# Designing a minibinder for a Bacteroidota RNA-binding protein

The target is an RNA-binding protein from Bacteroidota: MSDQYYRFNKDNVRRKTGTISLKEAIDDLLNLYKLRGKYNETYIVAYWEKIMGKPIASRTSKIYVSEGKLFIQIDSAPLRSELLMAKNKIIQLINQEIGEEMIREVIFI

The starting design is an 82-residue minibinder: PSLATLERRLREIKREIESLHKQMDVVIRQMKEIEKAAGPNPTPAQKAEYLRLDRQMAAIAKQHFAALERKFEVERQIRALQ

Predicted structure:
């Protein structure tokens, strides 16, 4: 956990600063962190936002991974209900983005 | 279906998802306006409208998940052709 903040490569950023979108910058960061760690808490937040979009991420008050379980706290009861019904889809989408079967269960807290 | 067909479908699904995000952003903005106007003691009417918007957000999220599932399947089909 003490090393959860990976150094951003300034040379790569300089080459891309004039041409990259926010989405491209987020994608580049996710790829870099994927090579260094699979379930860093910073990674899971970025994966969640990338997959679900900012609107749903803005309603997510807590998200973390522990022992193959993805723990999610949603501050809206009806949205939480929809996400609960979709939890198998959430597992598929996140594992596809990670590139491996890291998440086996989703738990709403 | 051909790669060109699948790529067209993927672009259409991505546009649908973007439209759903914009709809959700509108609802969230309206909910934030109620929170700001209400302060610490919302009226029953303010609470009712907030809950209505919250349910509307959840309904849009349901459509968003359906679109994400279709996107995943089209992406899988594209990878299978390559």
């Amino acid at each position: 956990m003490s090393d959860q903040y990976y150094r951003f490569n300034k040379d790569n950023v300089r080459r891309k600063t004039g041409t990259i979108s926010l989405k491209e910058a987020i994608d580049d960061l996710l790829n870099l962190y994927k090579l260094r760690g699979k379930y860093n808490e910073t990674y899971i937040v970025a994966y969640w936002e990338k997959i679900m979009g900012k609107p749903i991420a803005s309603r997510t008050s807590k998200i973390y991974v522990s022992e193959g379980k993805l723990f999610i706290q949603i501050d809206s009861a009806p949205l939480r209900s929809e996400l609960l019904m979709a939890k198998n889809k959430i597992i598929q989408l996140i594992n596809q983005e990670i590139g491996e079967e890291m998440i086996r269960e989703v738990i709403f807290i | 279906p051909s790669l060109a067909t699948l790529e067209r479908r993927l672009r259409e699904i991505k546009r649908e998802i973007e439209s759903l995000h914009k709809q959700m952003d509108v609802v969230i903005r309206q909910m934030k306006e109620i929170e700001k106007a209400a302060g610490p003691n919302p009226t029953p009417a303010q609470k009712a409208e907030y809950l209505r918007l919250d349910r509307q957000m959840a309904a849009i999220a349901k459509q968003h998940f359906a679109a994400l599932e279709r996107k995943f399947e089209v992406e899988r089909q594209i990878r299978a052709l390559q």

Every structure and binding outcome here is a computational prediction, not a measurement.

1. The first step, L68F, puts an aromatic ring on the binder's second helix, where Leu68 rests against the target's Leu93. Would you keep this variant or drop it? Drop it; predicted binding suffers badly. The binder no longer finds a reliable placement, which suggests that the site has too little room for a broad, rigid ring.

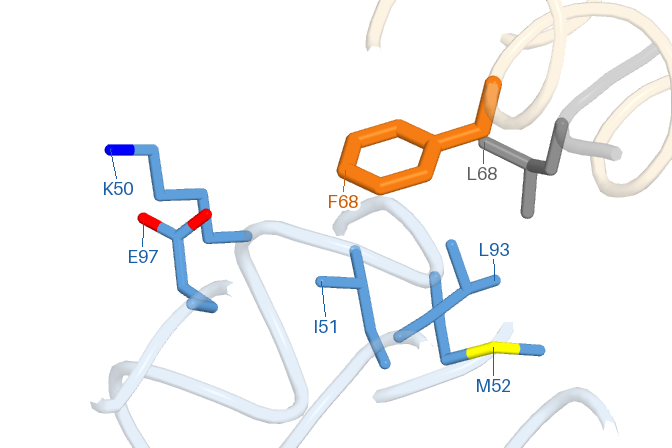
L68F is shown with the old side chain in gray, the new one in orange, and target residues including Ile51, Met52 and Leu93 in blue. These views use one predicted model apiece and draw its polar contacts as dashes; some don't hold up in repeat predictions, and the text doesn't count them.

2. Asp54, on the binder's second helix, forms a salt bridge with the target's Arg59, hydrogen-bonds to its Ser76 and touches its Pro78. Up, down, or flat: how does D54L affect predicted binding? Down, by a lot. The modelled complex becomes uncertain. Leucine is shaped much like aspartate but has no carboxylate, so losing the polar interactions is the likely cause.

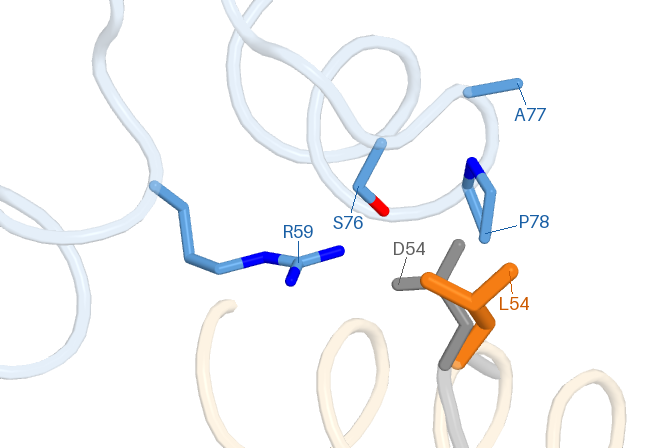
The D54L variant is laid onto the earlier design's pose, beside target Arg59, Ser76 and Pro78.

3. D25Y enlarges Asp25, a residue on the binder's first helix that only grazes the target's Pro55. Where does the prediction land relative to the current lead, still the starting design? Below it. Tyrosine does pack against the target's Lys54 and Pro55, so the contacts don't explain the decline. Giving up a negative charge near that lysine may play a part.

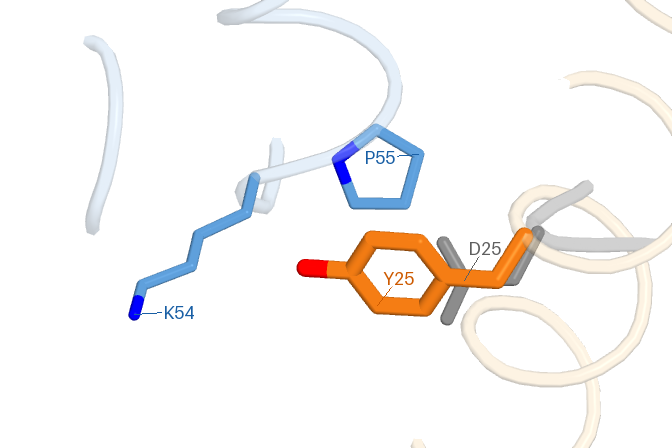
D25Y appears next to target Lys54 and Pro55.

4. D54Y returns to the binder aspartate that meets the target's Arg59, Ser76 and Pro78. Is this one to keep or drop? Drop it; computed binding is far worse. No dependable arrangement of the two chains emerges. Tyrosine can hydrogen-bond, but a neutral hydroxyl at the end of a large ring is probably a poor stand-in for a compact, charged group.

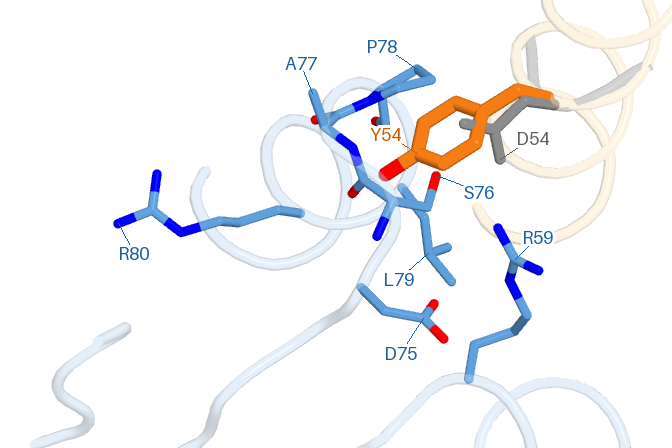
The D54Y variant is overlaid on the earlier design's pose, among target residues including Arg59, Ser76 and Pro78.

5. Ala61, on the binder's second helix, lightly brushes the target's Ile56 and Leu79. Does A61M send predicted binding up, down, or leave it flat? Down. Methionine reaches the target's Ile56 and Glu82, and the binder shifts. Its Asp25 takes over the salt bridge to target Arg59 and its Met31 meets target Pro78, while its Ile28 leaves target Pro55. Binder Asp54 loses its polar partners and ends up near the like-charged target Glu82, which probably outweighs the gains.

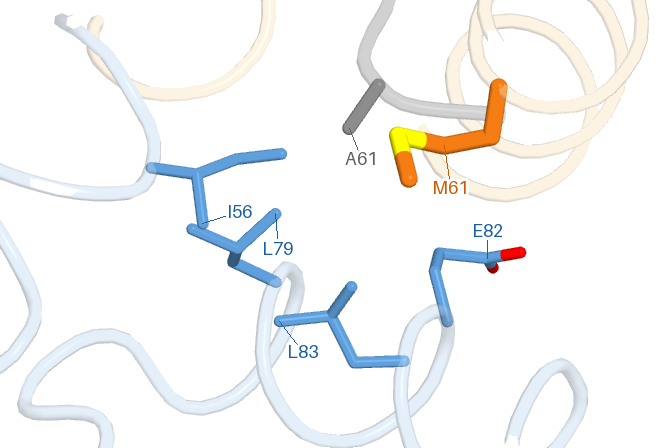
A61M is shown with target Ile56, Leu79, Glu82 and Leu83.

6. D25Q places a neutral amide where the binder's Asp25 skims the target's Pro55. Where does this variant land against the current lead? Below it, in the prediction. Glutamine makes the same faint contact, so packing offers no explanation. Both substitutions at this position remove a negative charge, hinting that aspartate suits the positive target residues nearby.

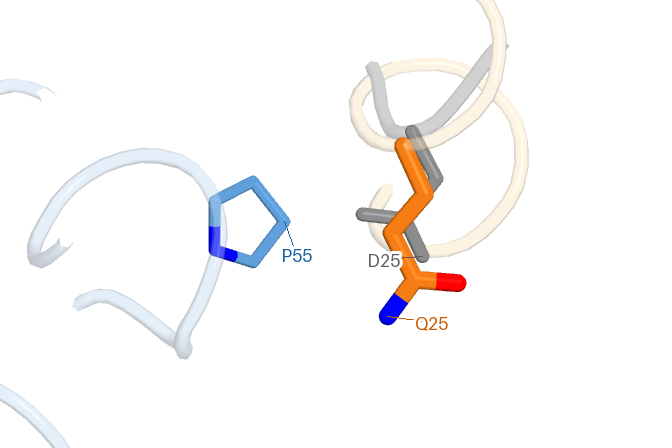
D25Q is drawn beside target Pro55.

7. Glu69, on the binder's second helix, lies against the target's Lys89, and E69Q removes its charge while nearly preserving its shape. Would you keep it or drop it? Drop it; modelled binding suffers. Glutamine still touches the lysine, so what goes missing is most likely the attraction between opposite charges.

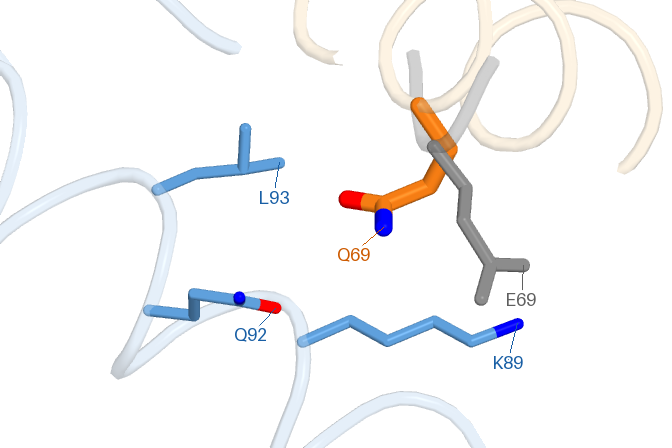
E69Q appears with target Lys89, Gln92 and Leu93.

8. A61F puts a ring where the binder's small Ala61 just reaches the target's Ile56 and Leu79. Is predicted binding up, down, or flat? Sharply down. The binder cannot be placed with any certainty. Taken with the shift caused by methionine, this suggests that alanine's light contact leaves little spare room: the helix may already sit too close to the target for anything bulky.

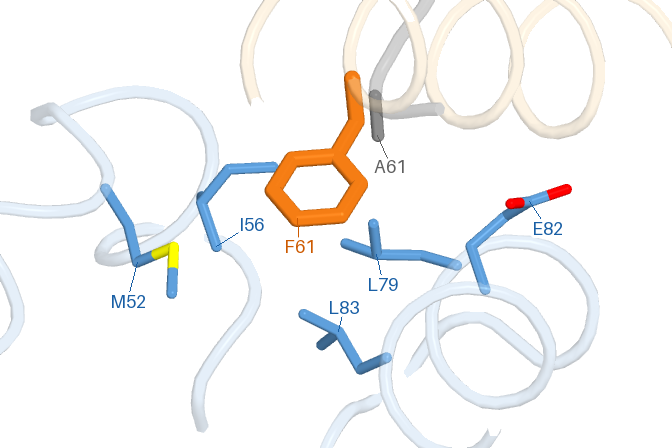
A61F is shown among target Met52, Ile56, Leu79, Glu82 and Leu83.

9. Met31, on the binder's first helix, makes only glancing contact with the target's Arg59. Where does M31R land relative to the current lead? Far below it, as computed. There is no trustworthy structure from which to read new contacts. One plausible cause is repulsion, since the new positive charge would sit near the arginine that pairs with the binder's Asp54.

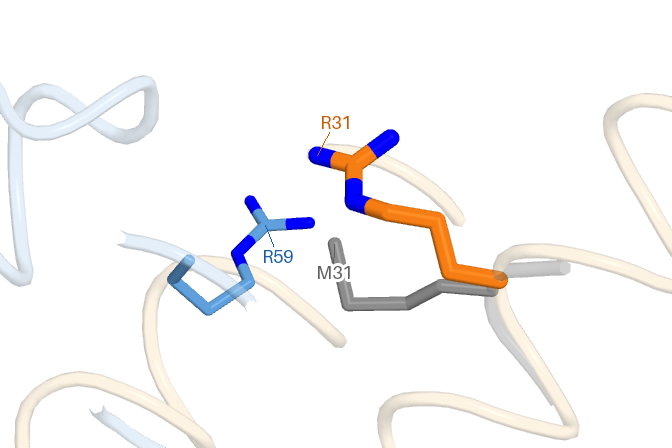
The M31R variant is laid onto the earlier design's pose, next to target Arg59.

10. Toward the end of the binder's second helix, Glu75 hydrogen-bonds to the target's Gln96. Should E75Y be kept or dropped? Either way; predicted binding hardly shifts, and the current lead stays. Tyrosine finds no lasting partner. The binder's His21 also loses touch with target Pro55, and its Phe72 with target Gln96. The hydrogen bond at this edge appears dispensable.

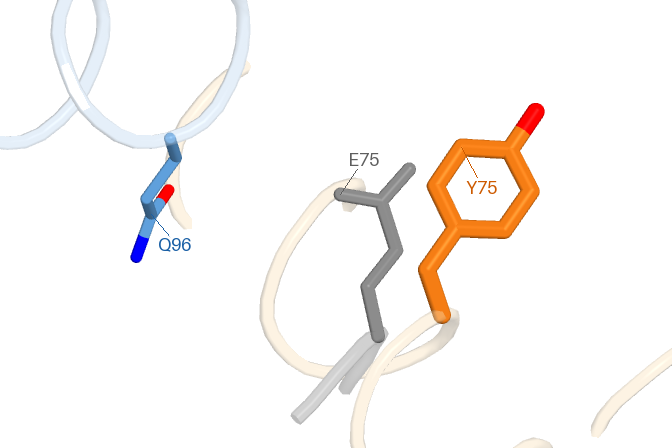
E75Y is drawn with target Gln96.

11. Ala58, on the binder's second helix, sits against the target's Pro78. Up, down, or flat: what does A58R do to modelled binding? Down. The prediction no longer settles on a clear binding position. Alanine's methyl group probably lets the helix approach the proline ring closely, whereas a long, charged arginine would be hard to accommodate.

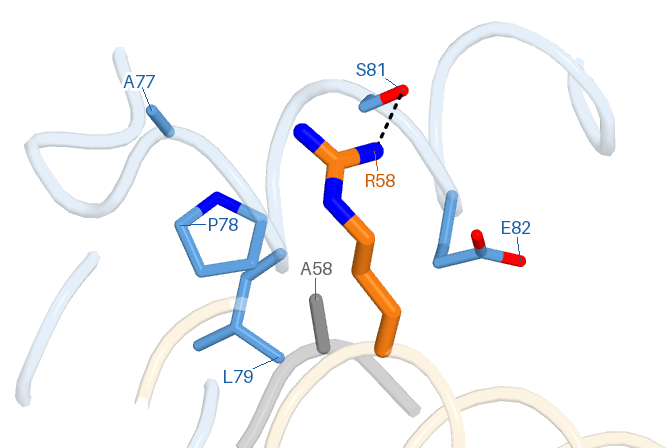
A58R appears near target residues including Pro78, Leu79 and Glu82.

12. A58H replaces the same binder alanine, still facing target Pro78, with a polar ring. Does it land above, below, or on par with the current lead? Below it, in predicted binding. Again the binder's placement is doubtful. Histidine is shorter than arginine and usually neutral, so added bulk looks a likelier shared cause than charge.

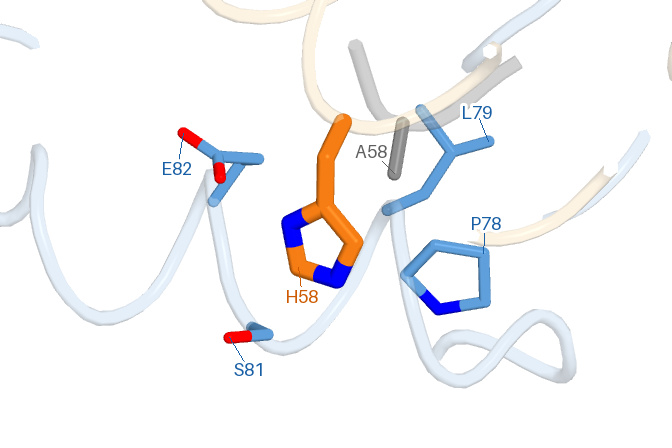
A58H is shown with target Pro78, Leu79, Ser81 and Glu82.

13. Phe72, on the binder's second helix, lays its ring against the target's Leu93 and Gln96. Would you keep F72Q or drop it? Keep it; predicted binding improves, and this variant becomes the current lead. Glutamine forms a hydrogen bond with target Gln96. That bond may help, though a slimmer, more flexible side chain could simply fit this partly polar patch better than a rigid ring.

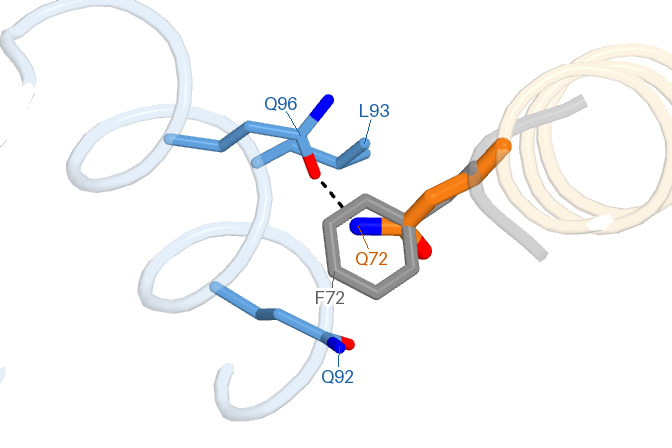
F72Q is drawn beside target Gln92, Leu93 and Gln96.

14. In the new lead, Phe65 on the binder's second helix contacts the target's Met52, Leu83, Ala86 and Ile90. With F65L, is computed binding up, down, or flat? Up, and the substitution is carried forward with F72Q. Leucine gives up Ile90 but holds the rest of this hydrophobic patch. The binder's Gln72 now touches target Leu93 and hydrogen-bonds to the backbone of target Gln92, while binder Glu75 regains its bond to target Gln96. The smaller side chain seems to let the helix seat better.

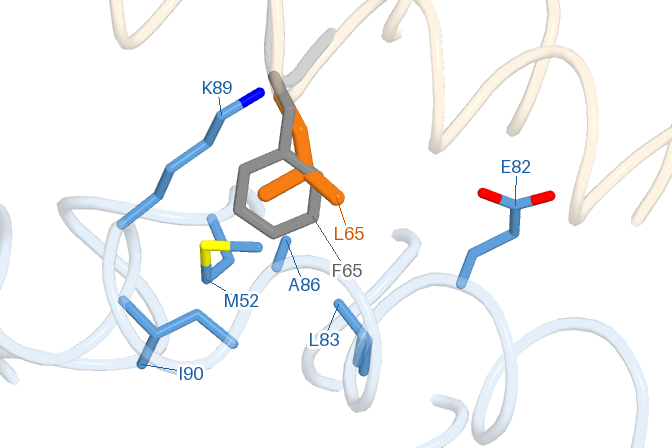
F65L appears among target residues including Met52, Leu83, Ala86 and Ile90.

15. His21, on the binder's first helix, by now only brushes the target's Met52, Gly53 and Pro55. Where does H21N land relative to the current lead? Above it in the prediction, so it joins F72Q and F65L. Asparagine settles against target Pro55, and the binder's Met57 gains contact with target Leu79. A compact side chain may fit more easily where the target's loop turns into a helix.

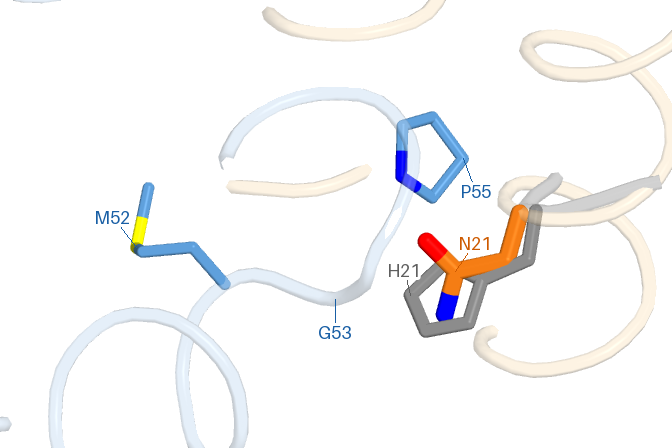
H21N is shown with target Met52, Gly53 and Pro55.

16. The binder's Ala58 now nestles against both Pro78 and Leu79 of the target, and A58Q makes it longer while leaving it neutral. Keep or drop? Drop it; modelled binding suffers heavily. No convincing complex is predicted. With arginine, histidine and glutamine all faring worse despite their different chemistry, lack of space is the simplest reading.

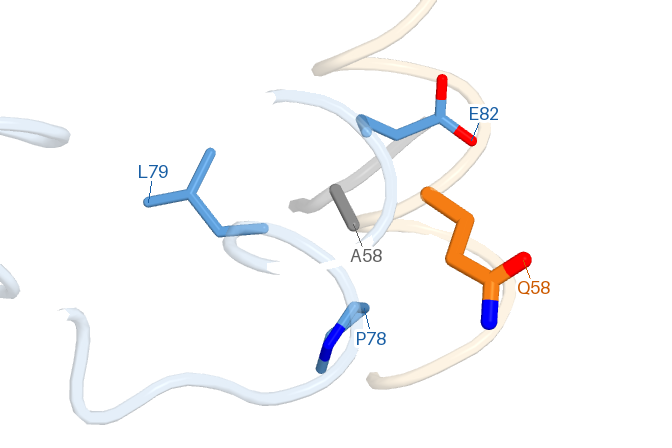
A58Q is drawn next to target Pro78, Leu79 and Glu82.

17. Arg55, on the binder's second helix, leans on the target's Pro78. Does R55W move predicted binding up, down, or leave it flat? Flat, so the lead retains arginine. Tryptophan covers the same proline, while binder Leu68 picks up target Met52 and binder Met57 lets go of target Leu79. This position appears to supply packing surface, with little need for a charge.

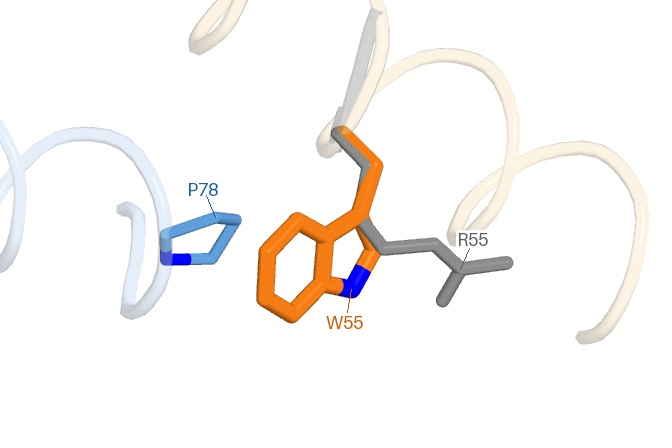
R55W appears beside target Pro78.

18. The binder's Gln72 lies along the target's Gln92, Leu93 and Gln96, hydrogen-bonding to Gln96 and to the backbone of Gln92. Where does Q72M land against the current lead? On par, as computed, and glutamine stays. Methionine keeps the packing without those bonds. Elsewhere, binder Arg79 hydrogen-bonds to target Gln96 and binder Leu68 meets target Met52. These gains may compensate, or a flexible shape may matter more here than polarity.

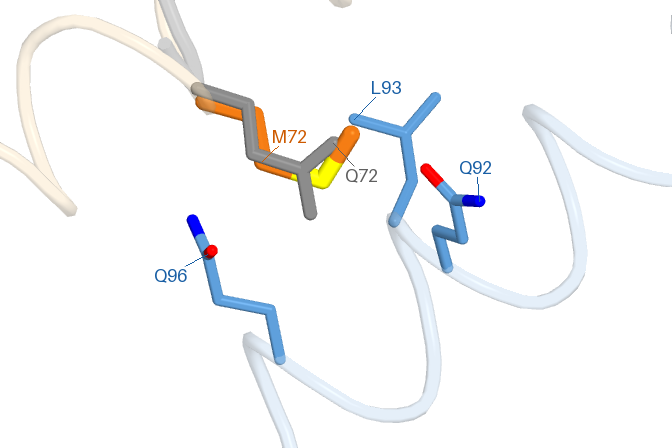
Q72M is shown with target Gln92, Leu93 and Gln96.

19. His64, on the binder's second helix, presses against the target's Met52 and hydrogen-bonds to its backbone. Would you keep H64T or drop it? Drop it; predicted binding falls steeply. Threonine touches target Pro55 instead. The binder's Asp25 gains a salt bridge to target Lys54, and its Met57 and Leu65 meet target Arg59 and Ile56, respectively. But its Asn21 and Ile28 leave target Pro55, and its Met24 leaves target Ile56. Threonine is probably too short to replace an anchor that keeps the first helix aligned.

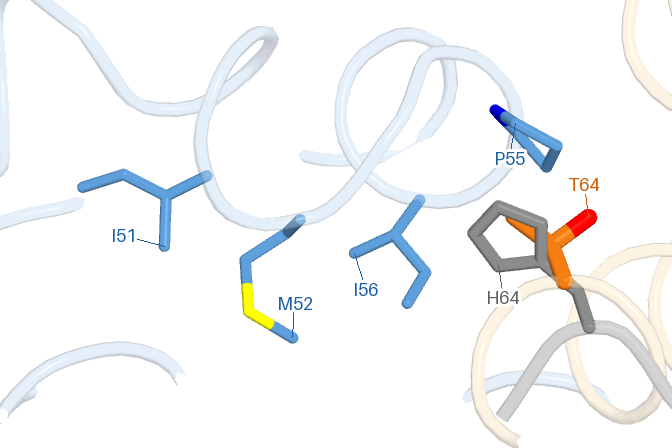
H64T is drawn among target Ile51, Met52, Pro55 and Ile56.

The best design overall is H21N+F65L+F72Q, which has a confidently modelled interface and is predicted to bind far better than the starting design: PSLATLERRLREIKREIESLNKQMDVVIRQMKEIEKAAGPNPTPAQKAEYLRLDRQMAAIAKQHLAALERKQEVERQIRALQ

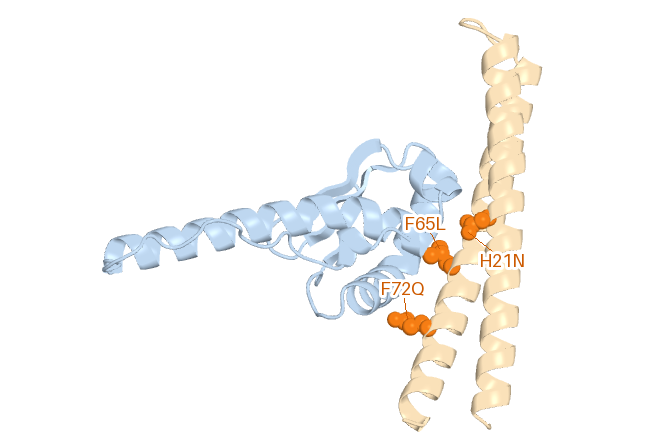
The whole final complex shows the target in pale blue and the binder in pale orange, with the side chains of H21N+F65L+F72Q as orange spheres.

So what does this target want from a binder? The predictions favor a close-fitting second helix held by specific polar contacts. They prefer aspartate at binder position 54, facing target Arg59 and Ser76; histidine at 64, reaching the backbone of target Met52; and glutamate at 69, which forms a salt bridge with target Lys89 in the final model.

Around those anchors, they favor modest size: alanine at binder positions 58 and 61, and leucine over phenylalanine at 65 and 68, against the target's hydrophobic Met52, Leu83, Ala86 and Leu93. Binder position 72 does well with a flexible glutamine or methionine, and position 21 with a compact asparagine. The binder's Met24, Ile28 and Met57 complete the packing around target Pro55, though no step tests them. Binder positions 55 and 75 each tolerate an aromatic substitution without benefiting.

The predictions argue against adding bulk at binder positions 58, 61 or 68, removing the negative charge at 25, 54 or 69, shortening His64 to threonine, or placing arginine at 31 near target Arg59. On this surface, every substitution that improves predicted binding replaces a ring with something smaller.